Designing a minibinder against an Rrf2 family regulator

The target is an Rrf2 family transcriptional regulator from Acidimicrobiales, possibly a single domain of it: MRLEILPRTELSLRLLTTIADGSRWRASDLAEQLGTTAPYVAQLVAPLTRVGWIRARPGPNGGHELAVDLRTLSVLDLITVVEGAPESDRCVMADRPCPAPEPCAMHDAWVPARDGLLARLAATPLHESSTHDEPSINHVSEEATS

The starting design is an 86-residue minibinder: GGSRRMRRFTRKDLEELAEDFERILRAFERQLRSLRRRARREGDPEAERRLMRAYRYYRRFMRAMMRFLERLERLLFGGAEEAANQ

This is the structural model for those sequences.
Amino acid sequence: MRLEILPRTELSLRLLTTIADGSRWRASDLAEQLGTTAPYVAQLVAPLTRVGWIRARPGPNGGHELAVDLRTLSVLDLITVVEGAPESDRCVMADRPCPAPEPCAMHDAWVPARDGLLARLAATPLHESSTHDEPSINHVSEEATS
Amino acid sequence: GGSRRMRRFTRKDLEELAEDFERILRAFERQLRSLRRRARREGDPEAERRLMRAYRYYRRFMRAMMRFLERLERLLFGGAEEAANQ
Repeated sequence: MRLEILPRTELSLRLLTTIADGSRWRASDLAEQLGTTAPYVAQLVAPLTRVGWIRARPGPNGGHELAVDLRTLSVLDLITVVEGAPESDRCVMADRPCPAPEPCAMHDAWVPARDGLLARLAATPLHESSTHDEPSINHVSEEATS
Repeated sequence: GGSRRMRRFTRKDLEELAEDFERILRAFERQLRSLRRRARREGDPEAERRLMRAYRYYRRFMRAMMRFLERLERLLFGGAEEAANQ
């Protein structure tokens, strides 16, 4: 993957932040809150459910709820889940491997700085501790910790 | 690993990231100058093509970094506030 943040990644963070209140949200209510459609919410939720960040409960009282503490998840984790892991051998500006066998000057200059950038993104939590007073995330984080 | 979590990502952290990107751009510009000197010495079409490919990558990288920083800012600080400040 090239280093990019797609609109669906931004919307996925807004979805996670919305359900961080600890309540259970129907897809239709999430769609209304996010300004999108319920089918698109289902698309956003699928990878988040696959990695255990969201739990879906079936039935008339069902919905989507947070299953992890967002403060333990990073910006890099979110990008990876939604867009795929950053590829070490791919050009940051193109969706393809860097030219070989003549590695470009960009590759040699980029790799050390990319690693530093990824480390910063990995250290940046998705959610600040501003939910310290009503932290359903903190109360739930023990069951969501893998 | 570190035992202490980073605090909330700040606009200062964004500025530091932008400085890292500028350092990368300067490193790449040094490589472009090296390729330019080689193309001038060799004077052949292939050396010139290598230089032009590298220059296109540099320009694409610069644009991609600018877009990345804009989207990261929206991701972390909310696009509505940033749109109002435009």

The site on the target combines nonpolar residues, including Leu3, Ile5, Val92, Met93, Met106, Trp110 and Leu117, with charged Glu10 and Arg120 and a stretch from Ala123 to Pro125. The binder presents an N-terminal loop and two helices. All structures and outcomes here come from computation, and none from an assay. Each trial makes replacements in the binder and is compared with the working design, the best so far.

Trial 1. What happens with Glu46Ala, Phe61Tyr and Arg74Gln, all in the second helix?

Prediction: The variant ranks lower. No reliable pose emerges. Phe61 originally rests on target Val92, Met93 and Met106, Arg74 pairs with target Glu10, and Glu46 has no steady partner. The cause cannot be assigned to any one replacement.

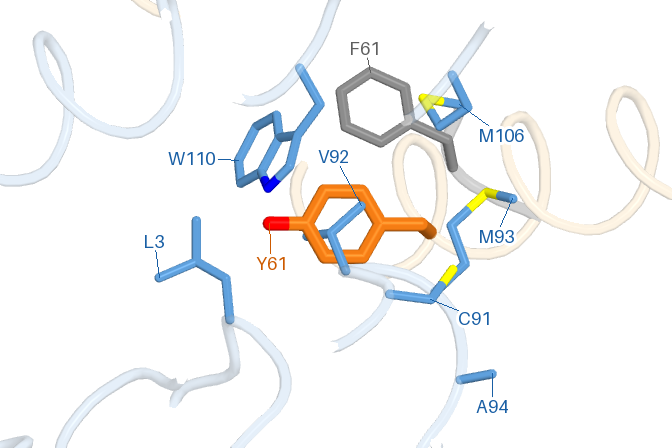
Phe61Tyr near target Val92, Met93 and Met106, with the old side chain gray, the new one orange and target residues blue. Dashes in these pictures mark polar contacts in a single prediction; some don't hold up in repeat predictions, and the text doesn't count them.

Trial 2. How about Arg7Gly in the loop, Ile24Val in the first helix and Glu48Arg in the second?

Prediction: The ranking hardly moves, so the working design stays. As the pose shifts, the smaller Val24 trades target Trp110 and Ala113 for Ala109. Position 7 remains marginal and position 48 unengaged. Binder Met6 leaves target Ala123, but new contacts, including a salt bridge from binder Arg38 to target Glu102, may compensate.

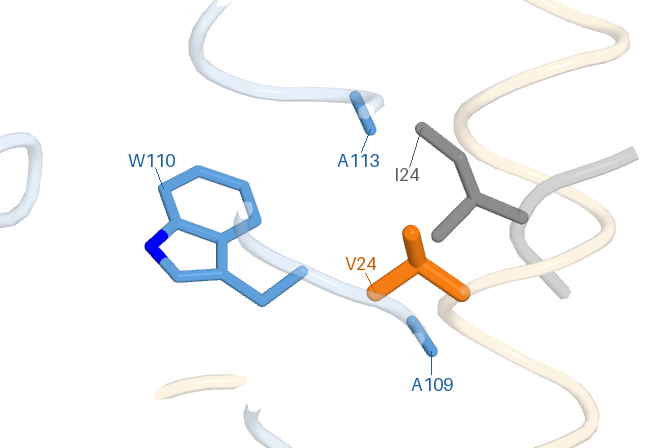
Ile24Val beside target Ala109, Trp110 and Ala113.

Trial 3. What follows from Arg8Leu in the loop and Arg60Lys in the second helix?

Prediction: A loss. Leu8 only brushes target Glu128, where arginine packed, and Lys60 gives up target Met93. The binder shifts, and its Met6 also leaves target Ala123. Arginine's longer reach may matter at either position.

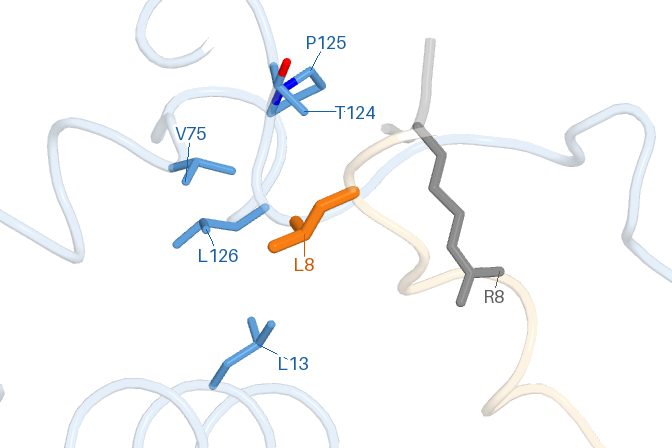
Arg8Leu with target Thr124, Pro125 and Leu126.

Trial 4. What do Glu16Leu and Phe68Arg, one in each helix, do?

Prediction: The design ranks lower. Its placement becomes uncertain. Leucine cannot reproduce Glu16's salt bridge to target Arg120, while arginine brings charge where Phe68 lay against target Leu3, Glu4, Ile5 and Leu117. Either mismatch could be responsible.

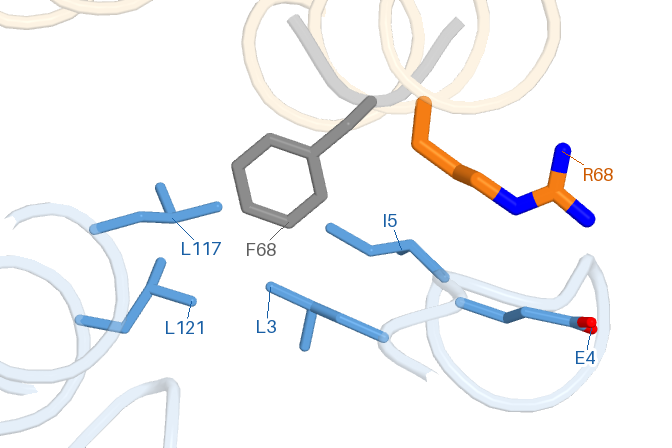
Phe68Arg near target Leu3, Glu4, Ile5 and Leu117.

Trial 5. And Ile24Ser with Phe61Trp?

Prediction: Predicted affinity decreases. The complex has no dependable arrangement. Small, polar serine probably covers target Trp110 and Ala113 poorly compared with isoleucine, and tryptophan may be too bulky for Phe61's place beside target Val92 and Met93.

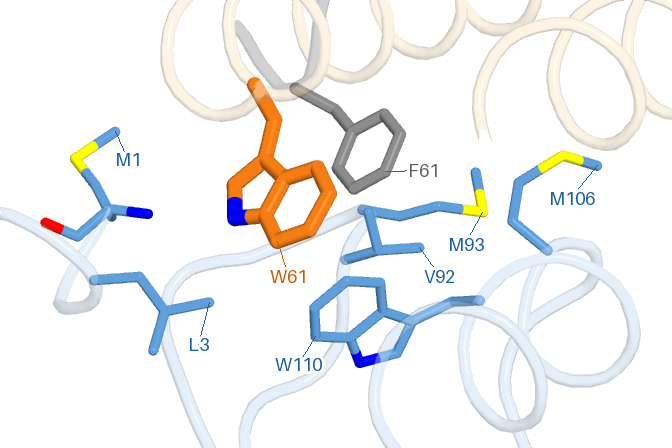
Phe61Trp near target Val92, Met93, Met106 and Trp110.

Trial 6. Where do Glu16Asp, Ile24Val and Arg74Tyr lead?

Prediction: To a gain, and all three enter the working design. In a shifted pose, the shorter Asp16 keeps the salt bridge to target Arg120 and also packs against it, as does binder Leu17, while binder Asp13 adds a second bridge. Val24 retains target Trp110, and Tyr74 gives up the bridge to target Glu10. Closer engagement of Arg120 plausibly outweighs that sacrifice.

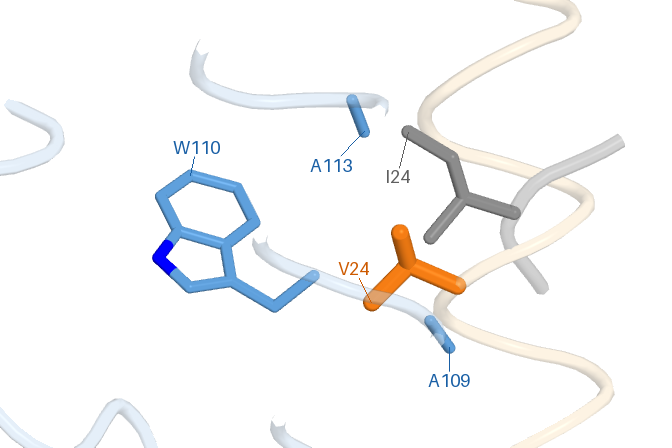
Ile24Val with target Ala109, Trp110 and Ala113.

Trial 7. What comes of Tyr57Arg and Arg71Lys in the second helix?

Prediction: The pair ranks higher and is carried forward. Arg57 lies on target Met93 as tyrosine did, and Lys71 preserves both the packing on target Ile5 and the salt bridge that Arg71 now makes with target Glu10. Such similar contacts leave the gain unexplained.

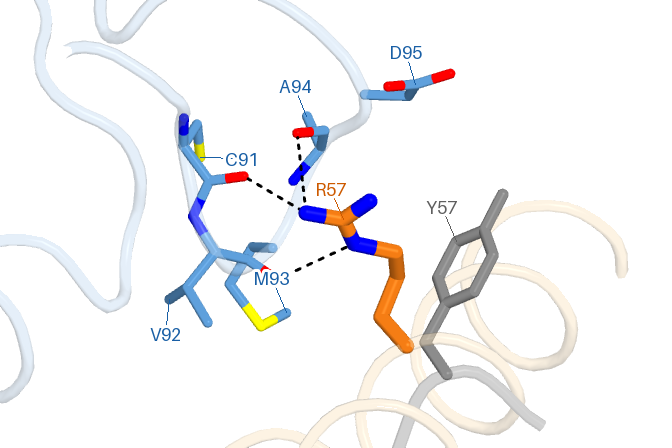
Tyr57Arg beside target Val92, Met93 and Ala94.

Trial 8. How does the design respond to Arg57Phe and Phe68Glu?

Prediction: With a large loss. No convincing pose remains. Position 57 has already accommodated a ring against target Met93, so suspicion falls more on Glu68, which brings negative charge toward the target's greasy Leu3, Ile5 and Leu117 and acidic Glu4.

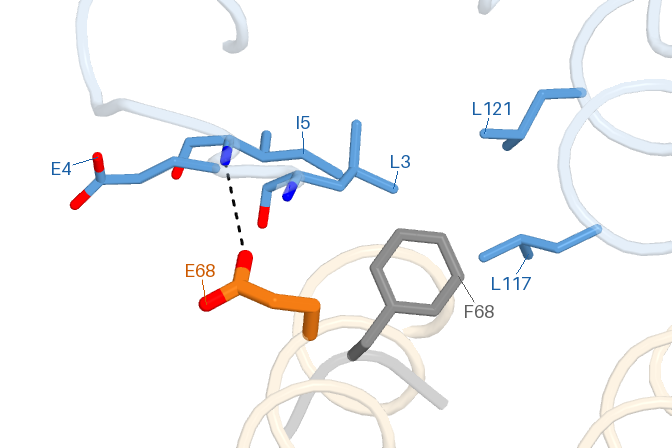
Phe68Glu near target Leu3, Glu4, Ile5 and Leu117.

Trial 9. What if Arg7Phe accompanies Arg57Tyr?

Prediction: The variant ranks far lower. Phe7 settles on target Pro125, losing the backbone hydrogen bond that Arg7 made with target Ala123. Tyr57 keeps target Met93 and adds Cys104, but the binder moves: its Met6 leaves target Leu73 and Ser74, and its Asp16 loses target Arg120. The new packing apparently cannot repay these losses.

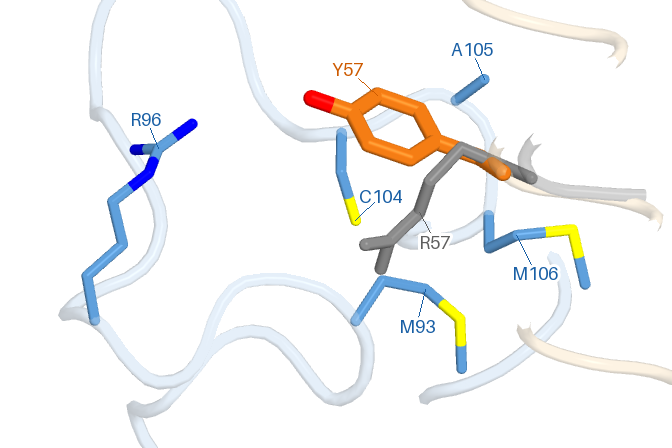
Arg57Tyr with target Met93, Cys104 and Met106.

Trial 10. What about Leu76Tyr, Ala80Leu and Glu82Lys, toward the end of the second helix?

Prediction: Predicted affinity decreases sharply. Tyr76 exchanges leucine's packing on target Thr124 for hydrogen bonds to the backbone of Pro125 and Leu126, while positions 80 and 82 remain unengaged. The pose changes, and binder Met6 and Arg7 both lose target Ala123. The larger ring may be displacing the binder's loop.

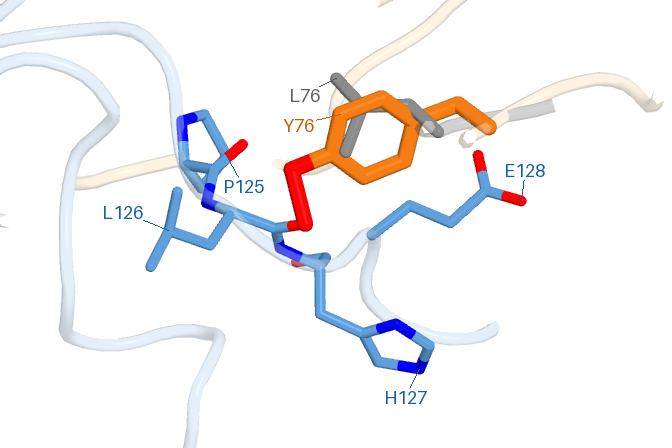
Leu76Tyr near target Pro125, Leu126 and His127.

Trial 11. What is the effect of Arg4Tyr in the loop and Phe77Leu in the second helix?

Prediction: A gain, and both join the working design. Neither position touches the target steadily before or after, and binder Phe9 actually loses contact with target Arg120. The interface contacts offer no explanation.

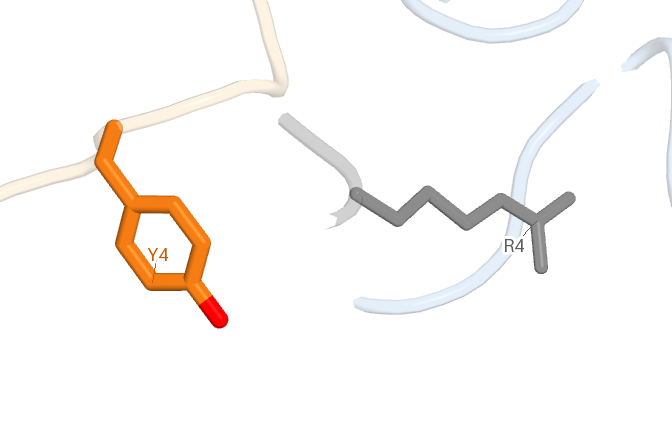
Arg4Tyr, with no target residue close enough to draw.

Trial 12. How do Phe9Leu in the loop and Asp13Ile and Ala27Leu in the first helix fare?

Prediction: They rank much lower. Ile13 cannot form aspartate's salt bridge to target Arg120 and lies on Thr124 instead. Leu9 moves from target Thr124 to Glu128, and Leu27 from target Met106 to Ala109. Binder Met6 sheds three partners, suggesting that the shifted pose unseats the loop.

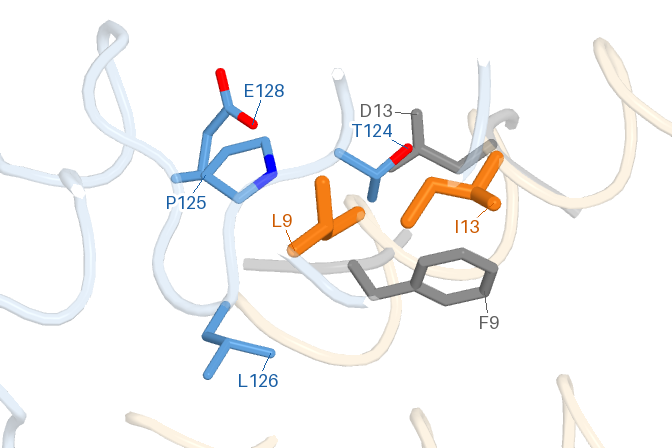
Asp13Ile and Phe9Leu with target Thr124, Pro125 and Glu128.

Trial 13. What happens when Phe61Tyr is paired with Ala64Ile?

Prediction: Essentially no change, and neither is kept. Tyr61 hydrogen bonds to the backbone of target Val92 and Met93 but relinquishes Leu3 and Trp110. Ile64 packs on target Leu3, which alanine only grazed, while binder Phe21 loses target Trp110 and Ala113. These exchanges seem to cancel, and tyrosine is evidently tolerable in this setting.

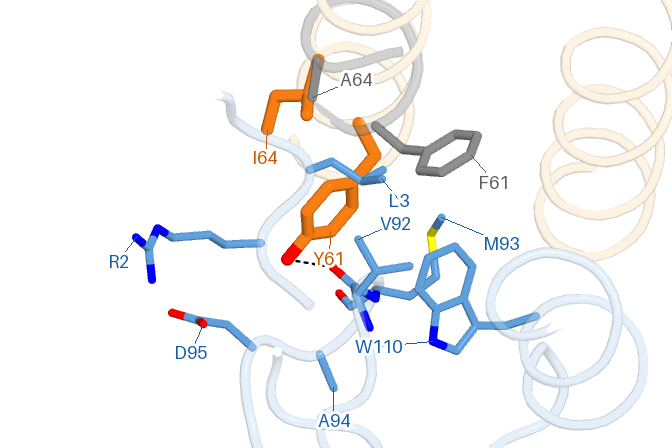
Phe61Tyr and Ala64Ile beside target Leu3, Val92, Met93 and Trp110.

Trial 14. What do Met6Arg, Asp20His and Phe61Leu bring?

Prediction: A steep loss. Flexible, nonpolar Met6 nestles among target Thr72, Leu73, Ser74, Ala123 and Pro125, whereas arginine keeps only Thr72. His20 loosens from target Ala113, Leu61 retains just target Val92, and binder Asp16 loses its salt bridge. New loop contacts with target Arg120 appear insufficient to offset so much lost packing.

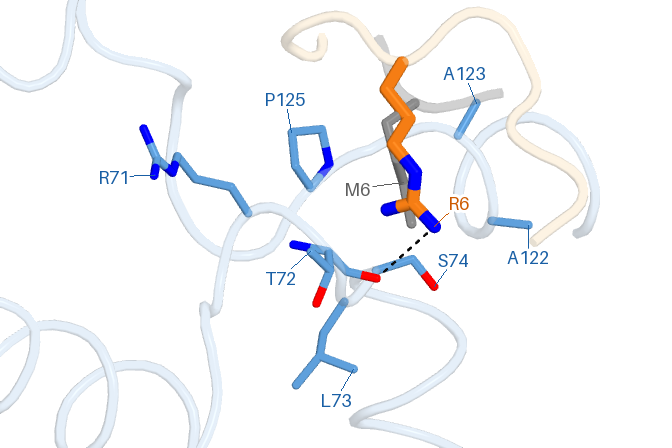
Met6Arg with target Thr72, Leu73, Ser74, Ala123 and Pro125.

Trial 15. And Arg8Gln, Leu17Asp and Phe28Ser?

Prediction: Predicted affinity decreases greatly. The binder finds no trustworthy placement. Arg8 was peripheral, but Leu17 covered target Leu117 and Arg120, and Phe28 covered target Met93 and Met106. Making these two first-helix residues polar is the likelier cause.

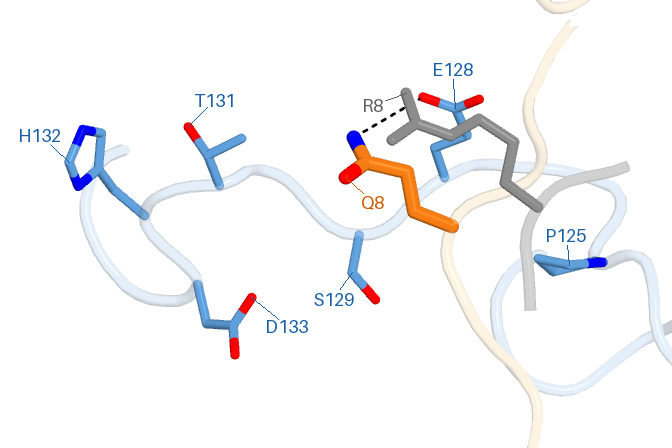
Arg8Gln near target Pro125 and Glu128.

Trial 16. What results from Phe9Met and Phe21Tyr?

Prediction: The pair ranks far lower. Met9 keeps target Thr124 and adds Arg120. Tyr21 keeps target Ala113 and reaches Leu117, but abandons Leu3 and Trp110. Its hydroxyl may suit that nonpolar pocket poorly, though the two replacements are not separated.

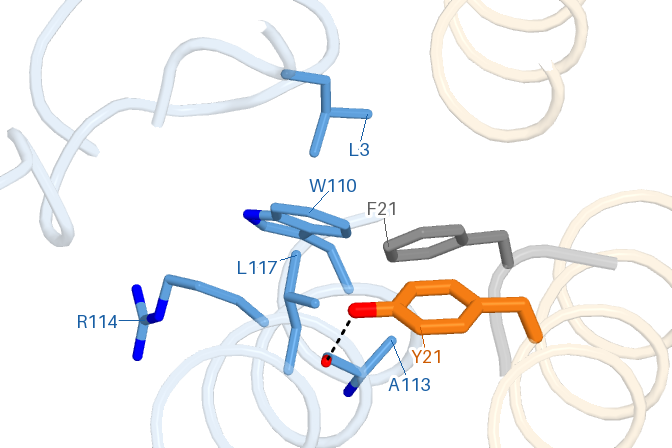
Phe21Tyr among target Leu3, Trp110, Ala113 and Leu117.

Trial 17. How does added bulk from Phe28Trp and Ala64Leu play out?

Prediction: The ranking is about level, and the working design stays. Trp28 adds target Val92 to Met93 and Met106, while binder Arg57 loses target Met93. Leu64, like alanine, only skims the target near Leu3. There seems to be room here, but little reward for filling it.

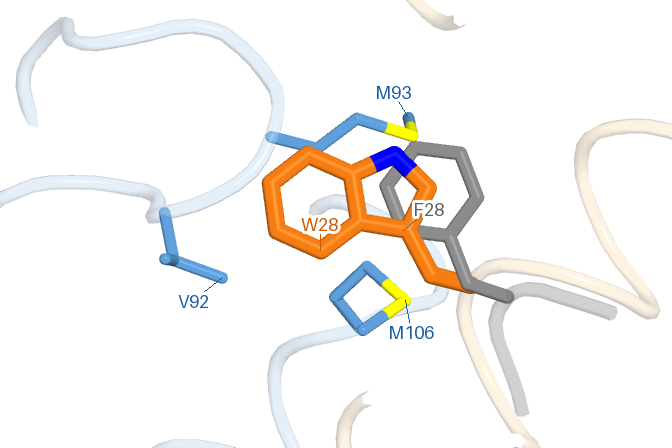
Phe28Trp against target Val92, Met93 and Met106.

Trial 18. What follows from Asp13Pro and Phe68His?

Prediction: A large loss. The pose cannot be established. Proline removes a salt bridge to target Arg120 and may distort the first helix. Histidine keeps a ring at position 68, but a smaller, more polar one, probably a poorer partner for target Leu3, Ile5 and Leu117.

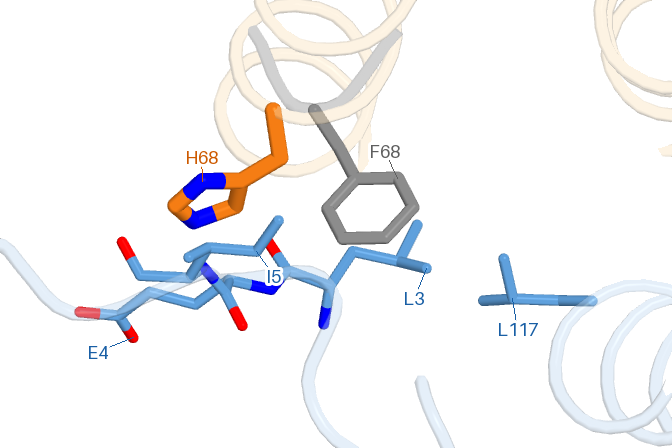
Phe68His near target Leu3, Glu4, Ile5 and Leu117.

Trial 19. What do Arg7Ala, Asp13Glu and Met65Ile do?

Prediction: The variant ranks much lower. Ile65 packs more closely on target Leu3, but Glu13, despite keeping its charge, loses the bridge to target Arg120. The pose shifts, Ala7 trades the backbone bond with target Ala123 for packing on Leu126, and binder Met6 leaves target Leu73, Ser74 and Ala123. Side-chain length at position 13 may matter alongside charge.

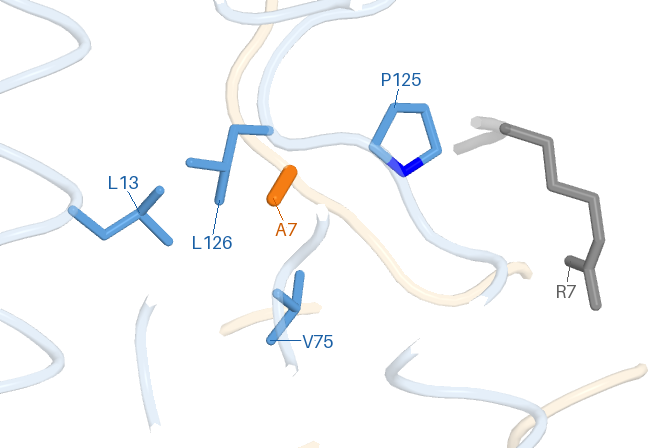
Arg7Ala with target Val75, Pro125 and Leu126.

The overall best is the design from trial 11, carrying Arg4Tyr, Glu16Asp, Ile24Val, Tyr57Arg, Arg71Lys, Arg74Tyr and Phe77Leu. It ranks far above the start, with a confidently predicted interface.

Its sequence is: GGSYRMRRFTRKDLEDLAEDFERVLRAFERQLRSLRRRARREGDPEAERRLMRAYRRYRRFMRAMMRFLEKLEYLLLGGAEEAANQ

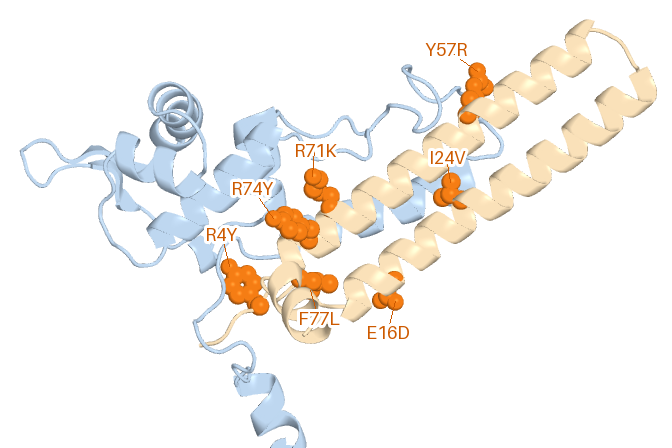
The final complex, with the target pale blue, the binder pale orange and side chains that differ from the start as orange spheres.

What does this target want from a binder? The predictions favor a nonpolar core: binder Phe21, Phe61 and Phe68 around target Leu3, Val24 against Trp110, Leu17 against Leu117, and Phe28 over Met93 and Met106. Around that core, they favor short acids at binder positions 13 and 16 for target Arg120, Lys71 for target Glu10, and arginines at 57 and 60 beside target Met93. In the loop, they favor Met6 seated by target Leu73 and Ser74, with the backbone of residue 7 bonded to target Ala123.

Since every trial combines replacements, the warnings are inferences. The predictions disfavor charged or polar side chains at binder positions 17, 24, 28 and 68, tyrosine at 21, replacing Asp13, and changes that pull the loop from its seat. Extra bulk at 28 and 64, or tyrosine at 61, can be tolerated but brings no predicted gain.